Mutating a minibinder against a plasmid stability protein

The target was a plasmid stability protein from a mine drainage metagenome, possibly a single domain of it. Its site took in the amino terminus, a short strand, neighbouring helices and the carboxy-terminal tail.

Target sequence: MYVSVLAIAELYRGIELLPASRRRSELEAKLAEFIDRFGERILPFGVHDAARWGRLDAQSSSNGRTLPMTDGMLAAVALERHLSIVTRNTRDFDGSGASILNPWS

Starting binder, 76 residues: DDDDDDAEVVFLGEGLSSGFTVYFALLMLKALFEGQYELASELVKEFKKHEDDDDPDKMYDKFEKAVKKLLEKNKQ

The binder laid a strand between target Y2 and target S84 to V86, with its first helix alongside target L27 and F34. All structures and binding changes here were computed, and none was measured. Each step mutated the best design so far, called the parent sequence, and mutations were dropped unless noted as kept.

The first step was E8I/E14I. Binder E8 paired its backbone with target Y2, while binder E14 sat near the like-charged target D71 and D92. Set against the parent sequence, the variant's predicted binding was indistinguishable. The strand slipped by a residue, with I8 taking over binder V9's place against target A78, L83 and I85, so one hydrophobic anchor probably just replaced another.

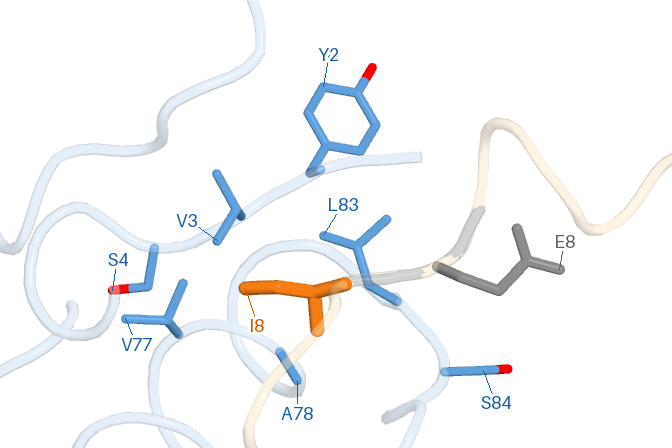
E8I near target Y2, A78 and L83, with the old side chain gray, the new one orange and target residues blue. Only one of the repeated predictions is pictured each time, with dashes for its possible hydrogen bonds; the text counts only contacts that most of the models share.

Next came V9T/L16A/L26F/S41E. Binder V9 filled the pocket around target L74, A78 and I85, binder L16 and L26 touched target L11, and binder S41 grazed target W104. With these mutations, the complex was predicted to be less stable. T9 left the pocket and A16 barely reached the target, losses that may have outweighed F26 meeting target F34.

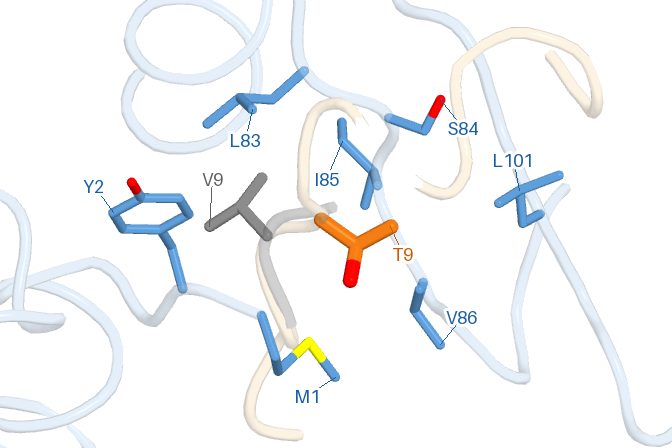
V9T near target Y2, S84 and V86.

E14H/E34D changed the binder glutamate near target D71 and another that formed a salt bridge with target R37. Predicted recognition of the target was intact. H14 hydrogen-bonded to target D71 and D34 preserved the bridge, so relieving the apparent repulsion seemed to be worth little.

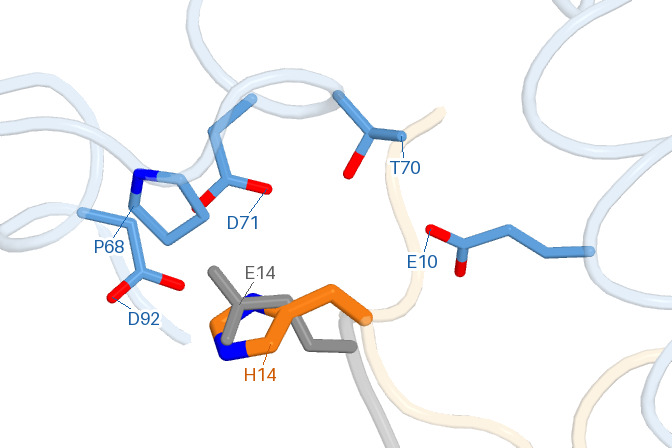
E14H near target P68, D71 and D92.

In F11Y/S41M, the binder's original phenylalanine lay against target D71, L74 and F93, and its serine at the edge of target W104. Modelled binding matched that of the parent sequence. Y11 added a hydrogen bond to target D71 and M41 leaned on target W104, without a net benefit.

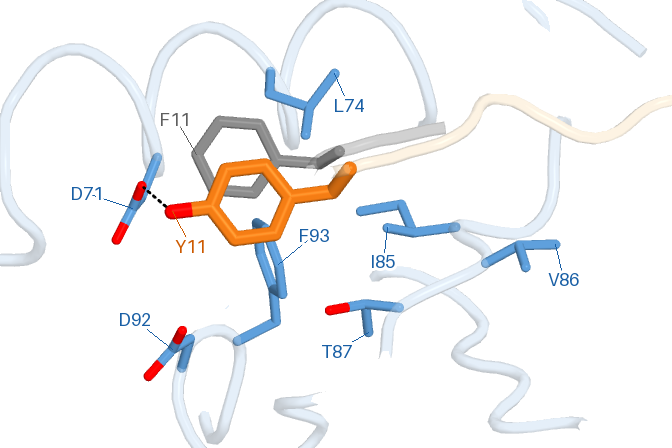
F11Y near target D71, L74 and F93.

V10K/K48D/E51M/E64M followed. Binder V10 touched target M1 and paired with target Y2, while binder K48, E51 and E64 lay near target W104, R88 and E26, respectively. The resulting complex was predicted to be far less stable. The strand shifted, and K10 formed salt bridges with target E10 and D71, as D48 did with target R88. Lodging a charge against target L74 and F93 may have cost more than those bridges returned.

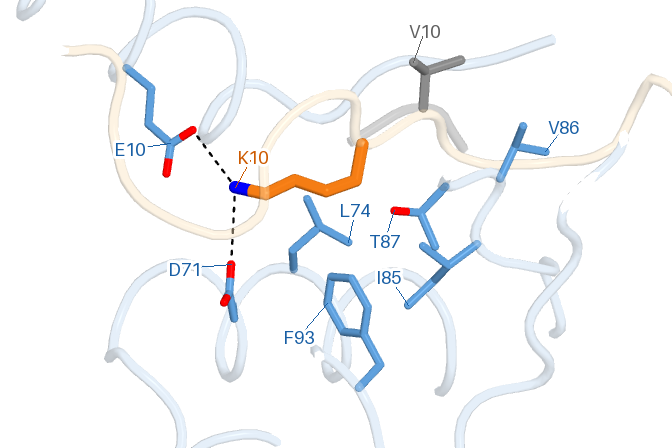
V10K near target E10, D71, L74 and F93.

The next step was D6N/E8I/V10S/K30E. Binder D6 skimmed the target's amino terminus, binder E8 and V10 paired with target Y2, and binder K30 faced the like-charged target R37. Predicted recognition was better, and the variant became the parent sequence. I8 again took the pocket, N6 and S10 paired with target S84 and V86, and binder D4 paired with target M1. E30 formed salt bridges with target K30 and R37. Longer backbone pairing and the charge reversal plausibly helped, though neither was isolated.

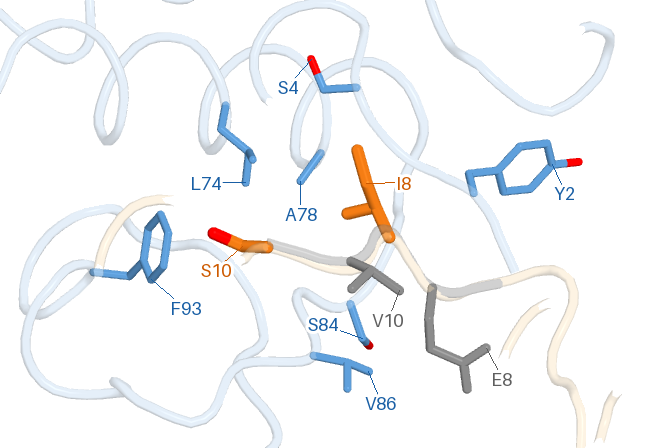
E8I and V10S near target Y2, A78, V86 and F93.

L29I/L32K/F33W/S41D altered binder L29, against target V3 and F34; L32, against target M1 and W104; F33, nestled among target M1 to V3, F34, F38 and R41; and the peripheral S41. Predicted binding was far inferior to the parent's. Both I29 and W33 lost target V3 and F34, and K32 lost target M1. A disrupted hydrophobic patch was the likely cost, despite a salt bridge from D41 to target R88.

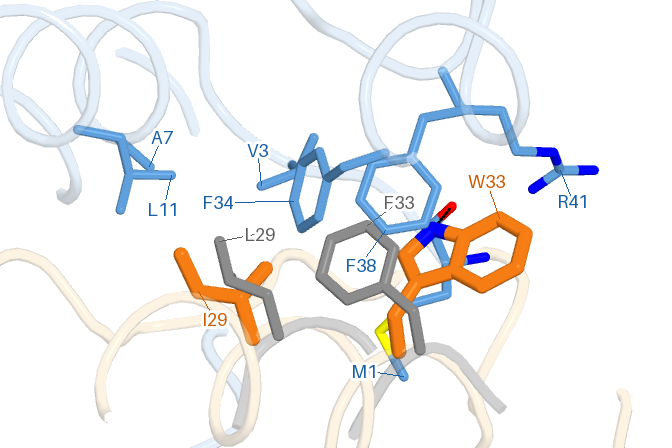
F33W and L29I near target V3, F34 and F38, with the old binder laid onto the new pose.

Y23W/L29I revisited that leucine along with binder Y23, which rested on target L27 and K30. On acquiring the pair, the binder was expected to form a far less stable complex. W23 lost target K30 and I29 again lost target V3. Isoleucine branches close to the backbone and may have fitted poorly, but the tryptophan could also have been responsible.

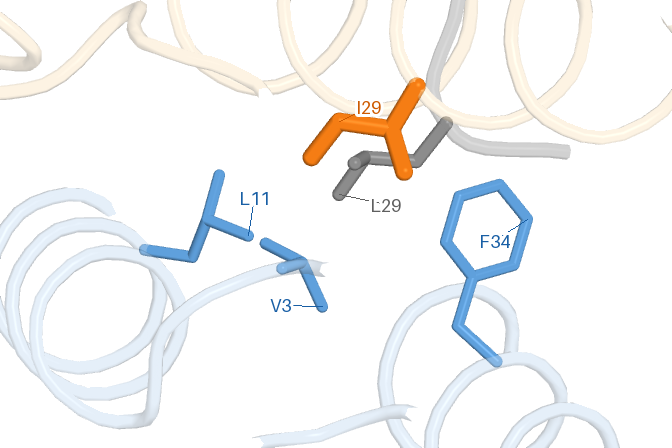
L29I near target V3, L11 and F34.

E30D/A40L shortened the binder glutamate bridging target K30 and R37 and enlarged an alanine that grazed target W104. Recognition was predicted to be poorer. L40 reached target W104, but D30 made neither salt bridge, presumably because aspartate was too short.

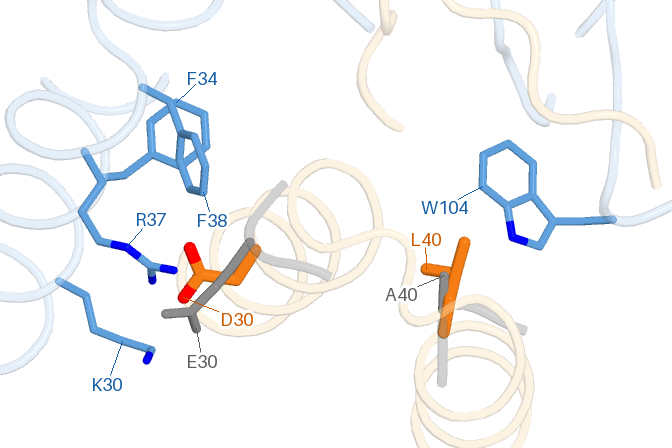
E30D and A40L near target K30, R37 and W104.

Then came L12S/K48E. Binder L12 touched target E10, T70 and L74, and binder K48 hydrogen-bonded to the backbone of target W104. Against the parent sequence, predicted binding was superior, and both mutations were kept. S12 hydrogen-bonded to target D71, binder G13 did so to target D92, and E48 formed a salt bridge with target R88. A hydroxyl probably suited the acidic patch better than leucine, and an acid complemented the arginine, so either could have contributed.

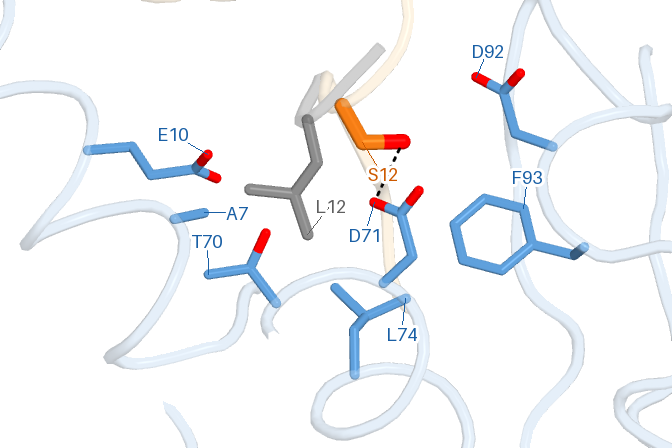
L12S near target E10, D71 and D92.

In E14D/L16A/F24W/E34Q, binder E14, by now salt-bridged to target R88, changed along with binder L16, F24 and E34, which met target L11, R88 and R37, respectively. The modelled complex was less stable. D14 and W24 held on to target R88, but A16 lost contact and both salt bridges to target R37 disappeared, which could explain the decline.

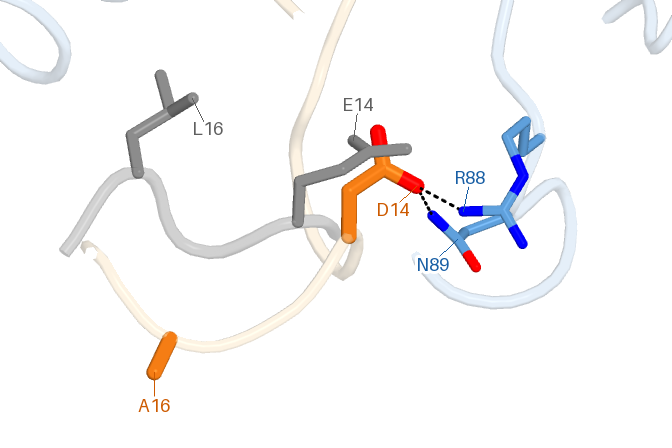
L16A and E14D, with target R88 and N89 drawn and the old binder laid onto the new pose.

A7Y/I8F/L32A/Y60D replaced binder A7 and L32, both against target M1, the pocket residue I8, and Y60, against target R23. Predicted recognition was far poorer. The strand slipped again, putting Y7 in the pocket and F8 against target W104, while A32 barely reached target M1. The altered register and the lost leucine bulk were both plausible causes.

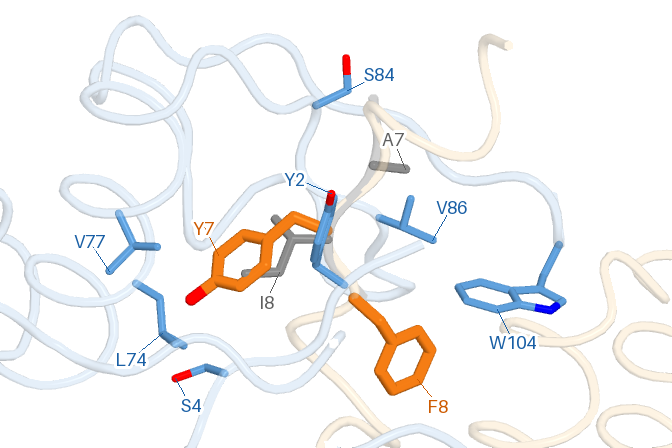
A7Y and I8F near target Y2, L74, V77 and W104.

S10D/E14G changed the binder serine beside target L74 and F93 and the glutamate bridging target R88. The variant's computed binding was inferior to the parent's. D10 hydrogen-bonded to target T87 but brought its charge close to target D71, and G14 made no lasting contact. Repulsion and the missing bridge probably both counted.

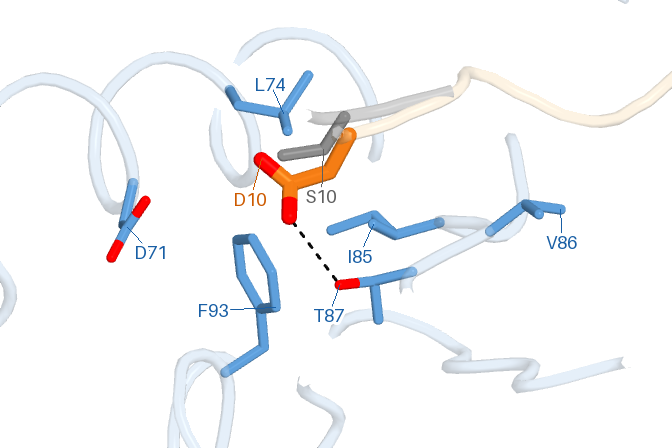
S10D near target D71, T87 and F93.

D1S/D4Y replaced binder D1, which had no stable contact, and binder D4, which paired with target M1. With these two, the complex was predicted to be more stable, and they entered the parent sequence. Y4 retained the pairing and also reached target P103, while S1 stayed free. The ring's added packing was the likelier explanation, although reduced negative charge might have helped.

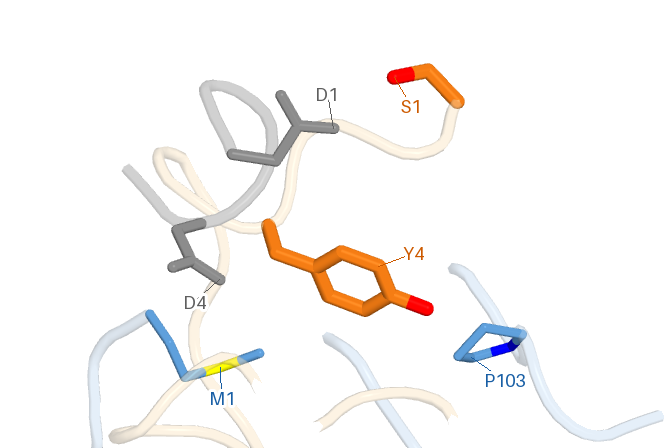
D4Y and D1S, with target M1 and P103 drawn.

V9E/G19M/F33Y/V44I came next. Binder V9 now touched target M1, V3 and V86, binder G19 skimmed target L18 and L27, binder F33 sat in its hydrophobic patch, and binder V44 met target R88 and W104. Modelled recognition was far poorer. E9 retained only backbone pairing, and Y33 lost target M1 to V3 and F34. Added polarity probably disturbed this patch beyond what M19's new packing around target L18 could repay.

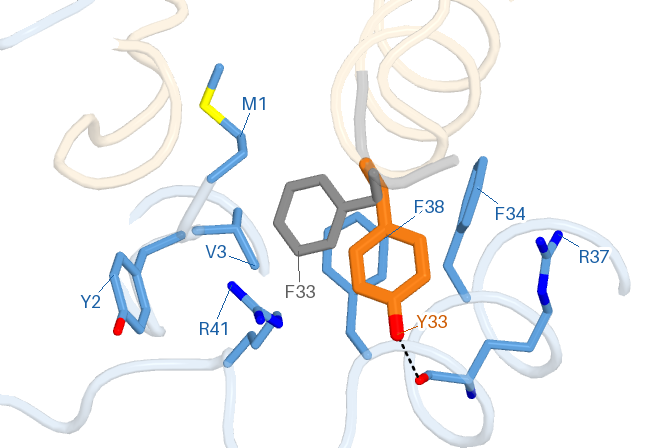
F33Y near target V3, F34, F38 and R41.

D5M/I8L/V9Y/L29I involved binder D5, which skimmed target M1, and binder I8, V9 and L29, which all touched target V3. Binding was predicted to be inferior to the parent's. L8 stayed in the pocket but lost target I85, Y9 turned toward target W104, and I29 once more lost target V3. Looser packing around that valine was a likely cause.

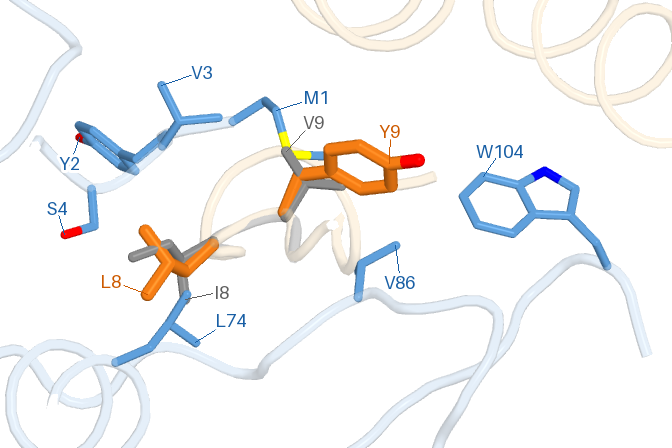
I8L and V9Y near target V3, L74, V86 and W104.

In S10F/Y23F/E51W/D61W, binder S10 lay by target F93 and binder Y23 by target L27 and K30, while binder E51 and D61 bridged target R88 and R23. The complex was expected to be far less stable. F23 kept its contacts, but neither tryptophan settled on the target. F10 pressed against target D71, which lost its hydrogen bond from binder S12. Crowding there and the forfeited bridges may have combined.

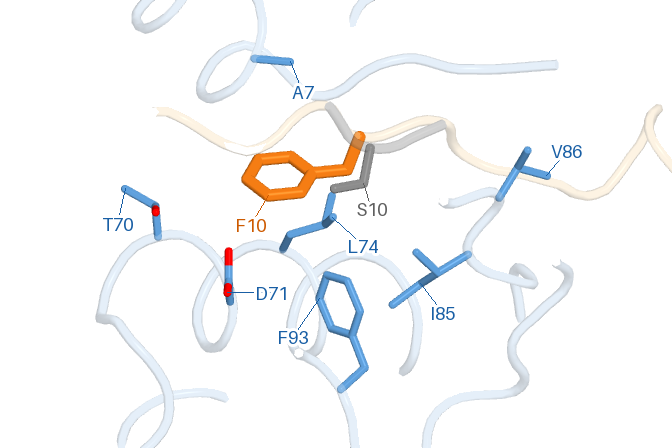
S10F near target D71, L74 and F93.

L26I/L27D changed binder L26, against target L27 and L31, and binder L27, which grazed target K30. Predicted recognition was poorer. D27 gained a salt bridge to target K30, but I26 traded target L27 for L11 and K30, and binder E30 lost target R37. The helix may have been seated less well.

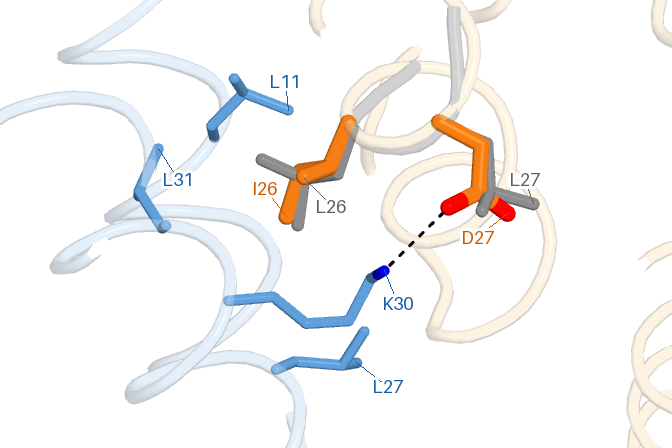
L26I and L27D near target L11, L27, K30 and L31.

F11L/F33L replaced binder F11, by now without a stable contact, and binder F33 in its hydrophobic patch. Compared with the parent sequence, computed binding was inferior. L11 picked up target A7 and L11, but L33 fell short of target Y2 and V3, suggesting that this position needed the ring's reach.

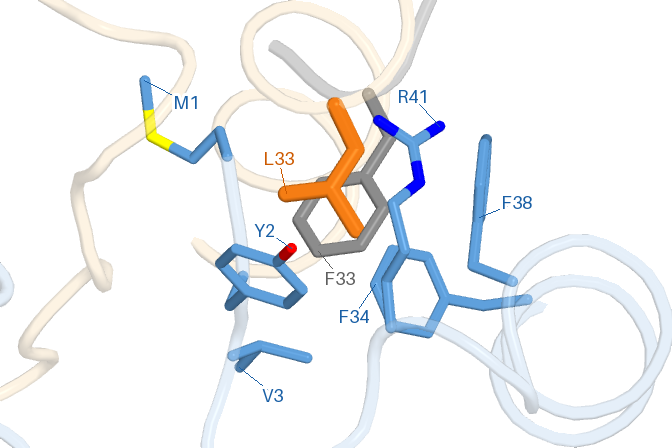
F33L near target Y2, V3, F34 and F38.

The best design overall carried D1S/D4Y/D6N/E8I/V10S/L12S/K30E/K48E. Its modelled interface was confident, and its predicted binding was far better than the starting binder's.

Final sequence: SDDYDNAIVSFSGEGLSSGFTVYFALLMLEALFEGQYELASELVKEFEKHEDDDDPDKMYDKFEKAVKKLLEKNKQ

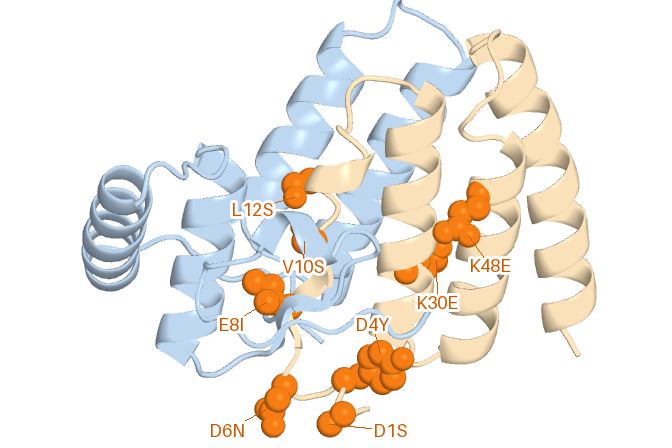
The final complex, with the target pale blue, the binder pale orange and side chains differing from the start as orange spheres.

For this target, the predictions favored a binder strand paired with target M1 and Y2 on one side and target S84 and V86 on the other. Binder I8 filled the pocket at target L74, A78, L83 and I85, V9 covered target V3, and Y4 reached target P103. Small, uncharged serines suited binder positions 10 and 12, near target F93 and D71. On the helix, the predictions favored binder L26, L29, L32 and F33 for hydrophobic packing, with acids at binder 30 and 34 facing target R37, at 14, 48 and 51 facing target R88, and at 61 and 64 facing target R23.

Because mutations came in groups, the warnings are inferences: avoid isoleucine at binder 29, replacements for F33, trimming L16 or E30, polar residues at 9, and charge or bulk at 10. New salt bridges generally did not rescue predicted binding when the hydrophobic packing was disturbed.